The target was a thioredoxin family protein from Bacillales.

Target sequence: MGSAKSSASSLISLDSQKFEKYIKEKENIWVYIGRPTCDECDRFSPVLKEVLKENNKQIYYYNTDKARKENEQEMVNQLNKLGVKTVPTMINFKNGKVINTVVGYQDKVSLEKLLKD

Starting nanobody (VHH), numbered sequentially along the chain: DVQLVESGGGLVQAGGSLRVSCAASGRTSSIYAIGWFRQAPGKEREFVAAIIWSDDDTYYADSVKGRFTISRDSAKNTVYLQMNSLKPEDTAVYYCAAIGNPPIGLLSNEKYYNYWGQGTQVTVSS

All structures and binding changes described here were predicted by computer, and none was measured in the lab.

The first mutant, p.Ser54Asn + p.Leu106Asp, was expected to reduce affinity sharply relative to the starting nanobody, the initial reference. Leu106 in the binder's CDR3 had rested against the target's helical residues Glu72, Gln73 and Val76, while Ser54 in CDR2 had no consistent partner. The mutant could not be placed reliably. Trading a hydrophobic side chain for a negative charge beside Glu72 seemed the likelier cause.

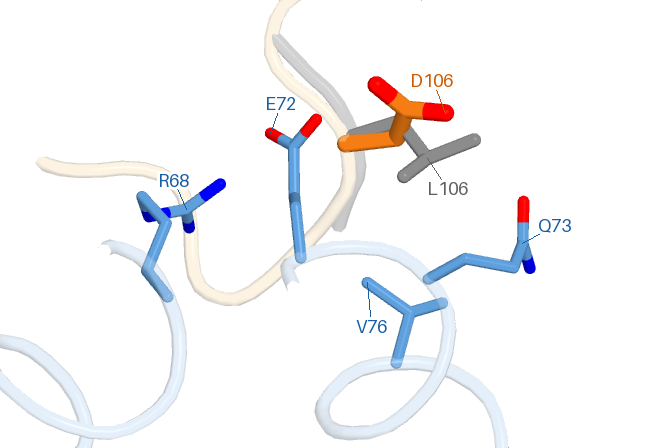
The p.Leu106Asp substitution laid onto the reference pose, with the old side chain in gray, the new one in orange, and target Arg68, Glu72, Gln73 and Val76 in blue. Only one of the repeated predictions is pictured each time, with dashes for its possible hydrogen bonds; only those that persist from model to model count as bonds in the text.

With p.Gly105Asp + p.Leu106Phe, the modelled interaction got much weaker. The backbone of binder Gly105 had hydrogen-bonded to target Arg68, and no dependable binding mode remained afterwards. Aspartate may have restricted a turn that glycine allowed, or phenylalanine may have been too bulky against the helix.

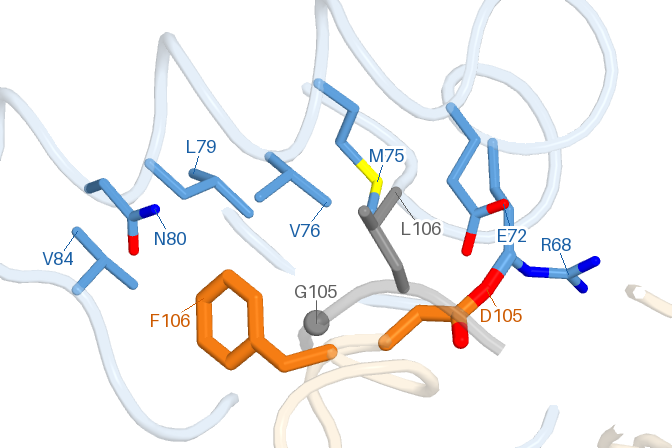
The p.Gly105Asp + p.Leu106Phe substitutions with target Arg68, Glu72, Val76 and Leu79.

Predicted affinity fell steeply for p.Tyr32Phe + p.Asp57Arg. The binder's Tyr32, in CDR1, had only grazed target Thr37, Asp65 and Arg68, whereas its Asp57, in CDR2, lay against target Lys69. Putting arginine next to that lysine plausibly caused repulsion, although the mutant's placement was too uncertain to show it.

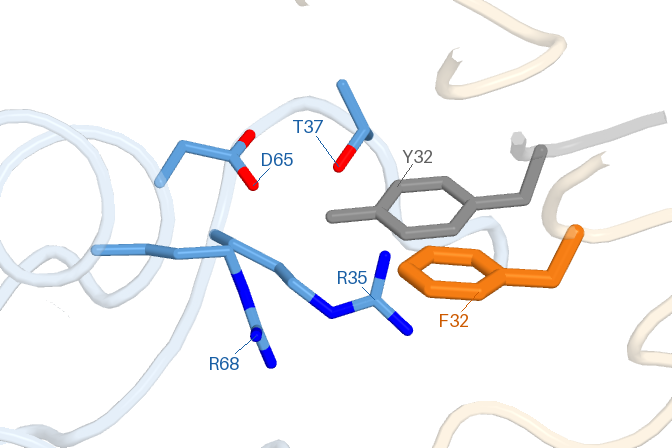
The p.Tyr32Phe substitution with target Arg35, Thr37, Asp65 and Arg68.

The mutant p.Pro102Thr + p.Ile104Thr greatly weakened the modelled interaction. In the reference CDR3, Pro102 leaned on target Arg35, and Ile104 sat against target Leu79, Val84 and Lys85. No credible complex emerged with the threonines. At 104, a smaller side chain probably covered that largely hydrophobic patch less well.

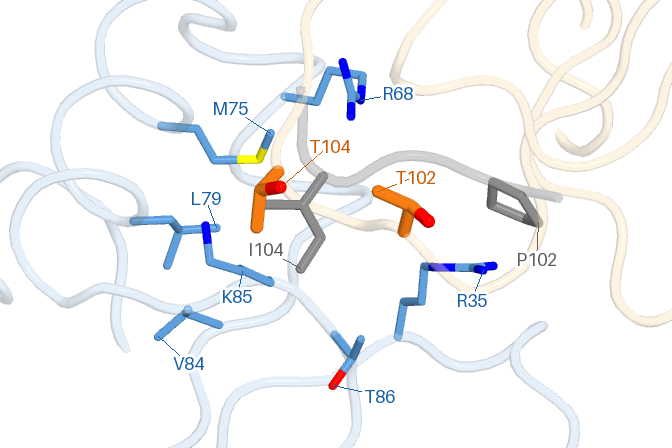
The p.Pro102Thr + p.Ile104Thr substitutions with target Arg35, Leu79, Val84 and Lys85.

For p.Tyr59Ser + p.Ile104Leu, a large reduction in affinity was expected. Binder Tyr59, in CDR2, had lain across target Arg68 and Glu72, a span serine could hardly cover. Leucine kept position 104 hydrophobic but moved the side chain's branch point. Either could have mattered, and there was no trustworthy pose to inspect.

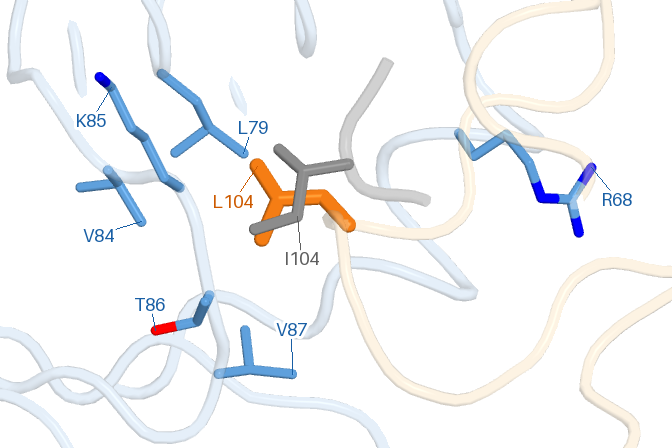
The p.Ile104Leu substitution with target Leu79, Val84, Lys85, Thr86 and Val87.

Introducing p.Pro102Gly + p.Leu107Phe made the modelled interaction far weaker. Binder Leu107 had touched target Arg68 and bonded through its backbone to target Glu72. The mutant's position was unresolved. Glycine may have loosened CDR3 while giving up proline's contact with target Arg35, and the aromatic ring may have fitted poorly.

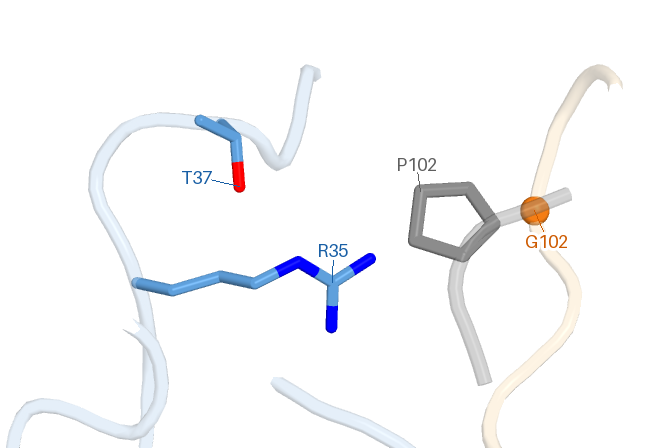
The p.Pro102Gly substitution laid onto the reference pose, with target Arg35 and Thr37.

The pair p.Pro102Asn + p.Pro103Gln was expected to enhance affinity, and this mutant became the reference. Binder residue 102 left target Arg35 for Thr86 and Val87, pairing backbone to backbone with Val87. The backbone of residue 103 switched its hydrogen bond from target Arg68 to Arg35. Elsewhere, binder Tyr32 and Asn101 engaged Arg35, Asn101 also bonded to the backbone of target Asp39, and binder Tyr59 lost target Glu72. Proline restricts the main chain and lacks an amide hydrogen, so replacing both probably let CDR3 settle along the target's loop.

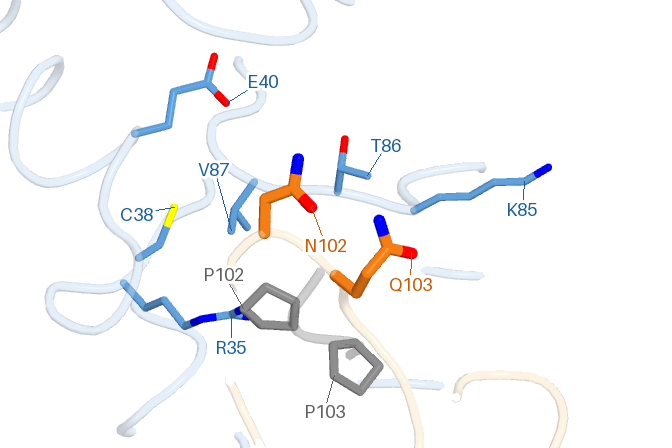
The p.Pro102Asn + p.Pro103Gln substitutions, with the old binder laid onto the new pose, beside target Arg35, Thr86 and Val87.

Against that reference, p.Tyr32His + p.Leu107Trp gave a weaker modelled interaction. Binder His32 stayed on target Arg35 but lacked tyrosine's hydrogen bond to target Arg68. Trp107 touched and bonded to target Glu72 without leucine's Arg68 contact, and binder Gly105 lost its bond to Arg68 too. Releasing that arginine with little compensation may have explained the decline.

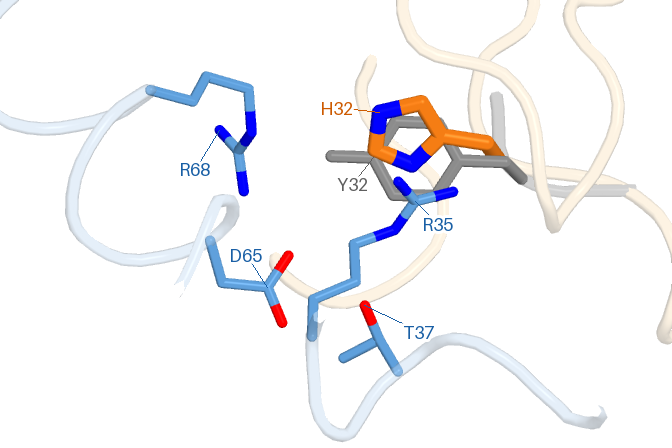
The p.Tyr32His substitution with target Arg35, Thr37, Asp65 and Arg68.

The mutant p.Ile104Glu + p.Leu107Tyr was expected to reduce affinity. Binder Ile104 had by now been nestled against target Leu79, Lys85, Thr86 and Val87. Glutamate kept its backbone pairing with Lys85, formed salt bridges with target Arg35 and Arg68 and bonded to Thr64, but no longer packed against Lys85 or Thr86. Binder Tyr107 rested on target Glu72 instead of Arg68. The new polar contacts perhaps failed to repay the cost of stripping water from a carboxylate.

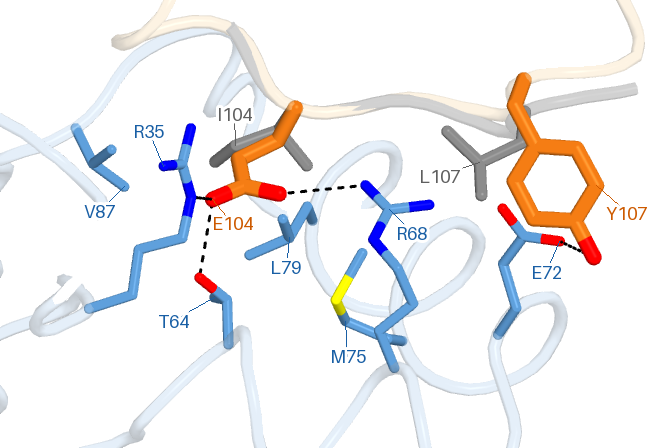
The p.Ile104Glu + p.Leu107Tyr substitutions with target Arg35, Thr64, Arg68, Glu72 and Leu79.

After p.Ile104Leu + p.Gly105Glu, the modelled interaction became much weaker. The two original binder residues had made backbone hydrogen bonds to target Lys85 and Arg68, respectively, and their replacements yielded no convincing arrangement. A differently branched side chain, a charged residue in place of glycine, or both could have distorted this stretch.

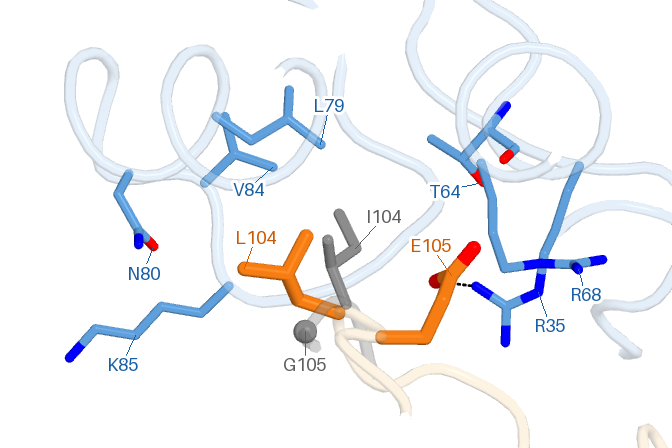
The p.Ile104Leu + p.Gly105Glu substitutions with target Thr64, Arg68, Leu79 and Lys85.

Combining p.Gly100Ser + p.Asn101Lys was predicted to cut affinity severely. Binder Gly100 had just brushed target Arg35, while Asn101 bonded to Arg35 and to the backbones of target Thr37 and Asp39. The mutant's contacts could not be read with confidence. Lysine near Arg35 may have been repelled, or serine may have crowded the base of CDR3.

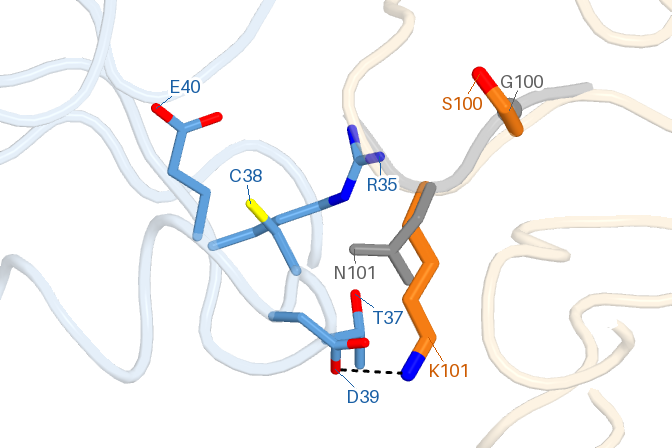
The p.Gly100Ser + p.Asn101Lys substitutions with target Arg35, Thr37, Cys38 and Asp39.

With p.Ile52Tyr + p.Asn101Ser, the modelled interaction got stronger, and both substitutions were carried forward. Binder Ile52, in CDR2, had lacked a stable partner, but tyrosine reached target Arg68 and hydrogen-bonded to Glu72. Ser101 kept the backbone bond to target Arg35 while dropping the contacts with Thr37 through Asp39. Arg68 exchanged its bonds to binder Tyr32 and Gly105, and its contact with Leu107, for packing against Tyr32 and a salt bridge with Asp55. Binder Tyr112 also met target Val76. Tyrosine's ring and hydroxyl seemed well suited to the arginine and glutamate pair, though its contribution was not isolated.

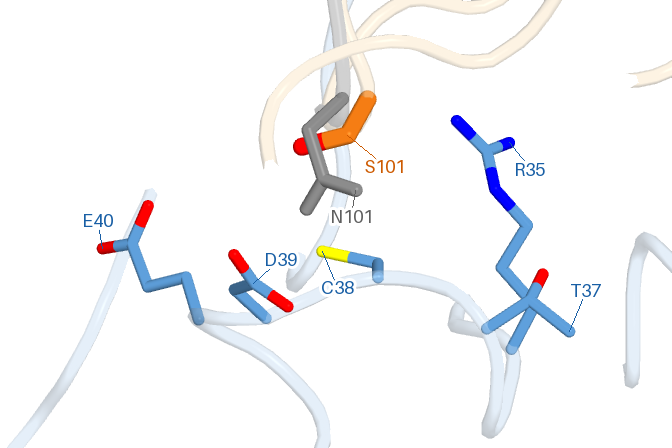
The p.Asn101Ser substitution with target Arg35, Thr37, Cys38 and Asp39.

Next, p.Tyr32His + p.Leu107Ile was expected to enhance affinity, and it replaced the reference. Binder His32 kept target Arg35 but released Arg68, and Ile107 preserved the backbone bond to target Glu72. Binder Ile104 gained target Thr64, while Tyr112 lost target Val76. These small shifts did not clearly explain the gain. Histidine had earlier appeared in a weaker mutant, so the difference presumably lay in its partner at 107 or in the new background, where Tyr52 and Asp55 held Arg68.

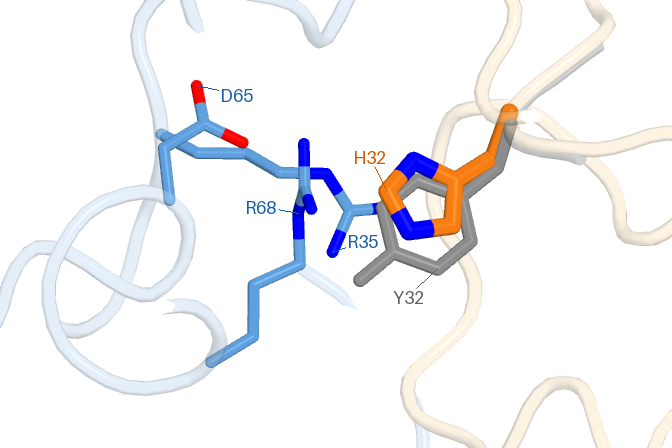
The p.Tyr32His substitution with target Arg35, Asp65 and Arg68.

The mutant p.His32Tyr + p.Asn102Arg left predicted affinity essentially unchanged and was not kept. Binder Tyr32 touched and bonded to target Arg68 again. Arg102 retained the backbone pairing with target Val87, no longer packed against it, and added a salt bridge to Glu40 and a hydrogen bond to Thr86. The extra polar contacts may have been offset by the cost of immobilizing a long side chain.

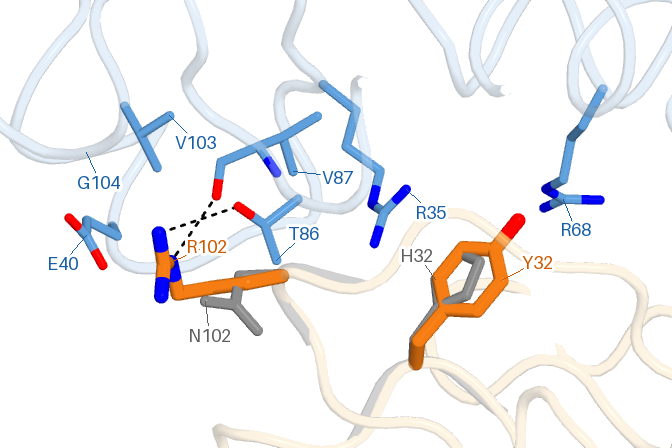
The p.His32Tyr + p.Asn102Arg substitutions with target Arg35, Glu40, Arg68, Thr86 and Val87.

For p.Ser29Gly + p.Ile104Tyr, the modelled interaction was far weaker. Binder residue 29, in CDR1, merely skimmed target Asp39 either way, pointing to 104 as the likelier cause. Tyrosine reached target Met75, Val76 and Asn80, abandoning Thr64, Thr86, Val87 and the backbone pairing with Lys85. Binder Asn102 also stopped packing against Val87. The ring was probably too large for isoleucine's niche.

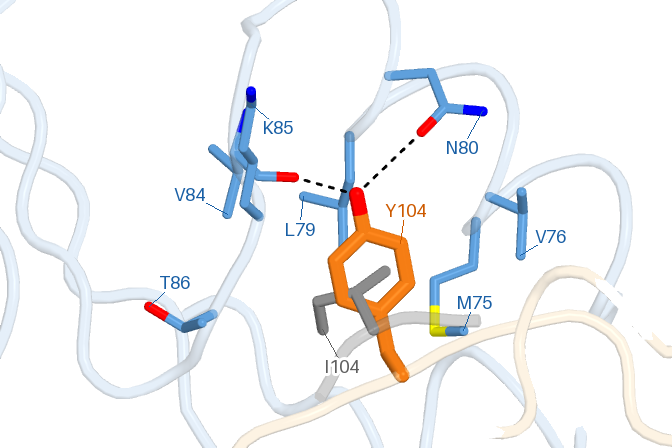
The p.Ile104Tyr substitution with target Met75, Val76, Leu79, Asn80 and Lys85.

The best design overall was p.Tyr32His + p.Ile52Tyr + p.Asn101Ser + p.Pro102Asn + p.Pro103Gln + p.Leu107Ile, with a modelled interaction far stronger than the starting nanobody's.

Its sequence: DVQLVESGGGLVQAGGSLRVSCAASGRTSSIHAIGWFRQAPGKEREFVAAIYWSDDDTYYADSVKGRFTISRDSAKNTVYLQMNSLKPEDTAVYYCAAIGSNQIGLISNEKYYNYWGQGTQVTVSS

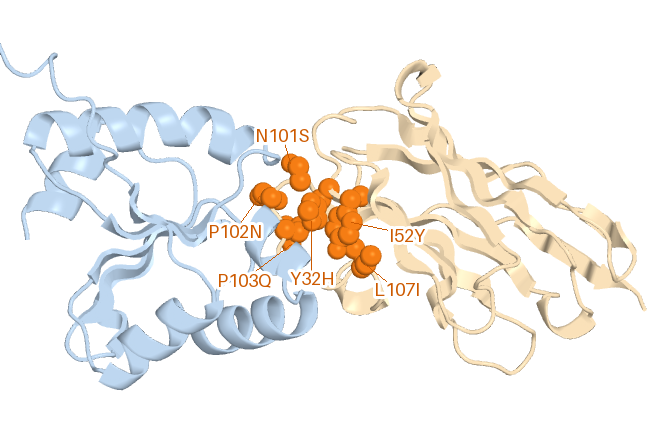
The whole final complex, with the target in pale blue, the binder in pale orange and the substituted side chains as orange spheres.

Taken together, the predictions favored a CDR3 that gripped largely through its backbone: binder residues 101 and 103 bonded to target Arg35, 102 to Val87, 104 to Lys85 and 107 to Glu72. That arrangement went with polar, non-proline residues at 101 to 103, isoleucine at 104 among target Thr64, Leu79 and Val87, glycine at 105, leucine at 106 against the helix, and an aliphatic residue at 107. Around the loop, the favored binder set Tyr52 against target Arg68 and Glu72, acidic Asp55 against Arg68 and Lys69, and a histidine or tyrosine ring at 32 against Arg35. Binder Ser54 and Tyr112 added contacts with target Thr37 and Asn80, respectively.

The predictions disfavored mutants that replaced Ile104 or Leu106, or that carried an acid at 105 or an aromatic at 107. New positive charges at 57 or 101, near the target's basic residues, also looked worth avoiding. Because substitutions always came in pairs, each preference remained an inference, with the case for keeping Ile104 the most often repeated.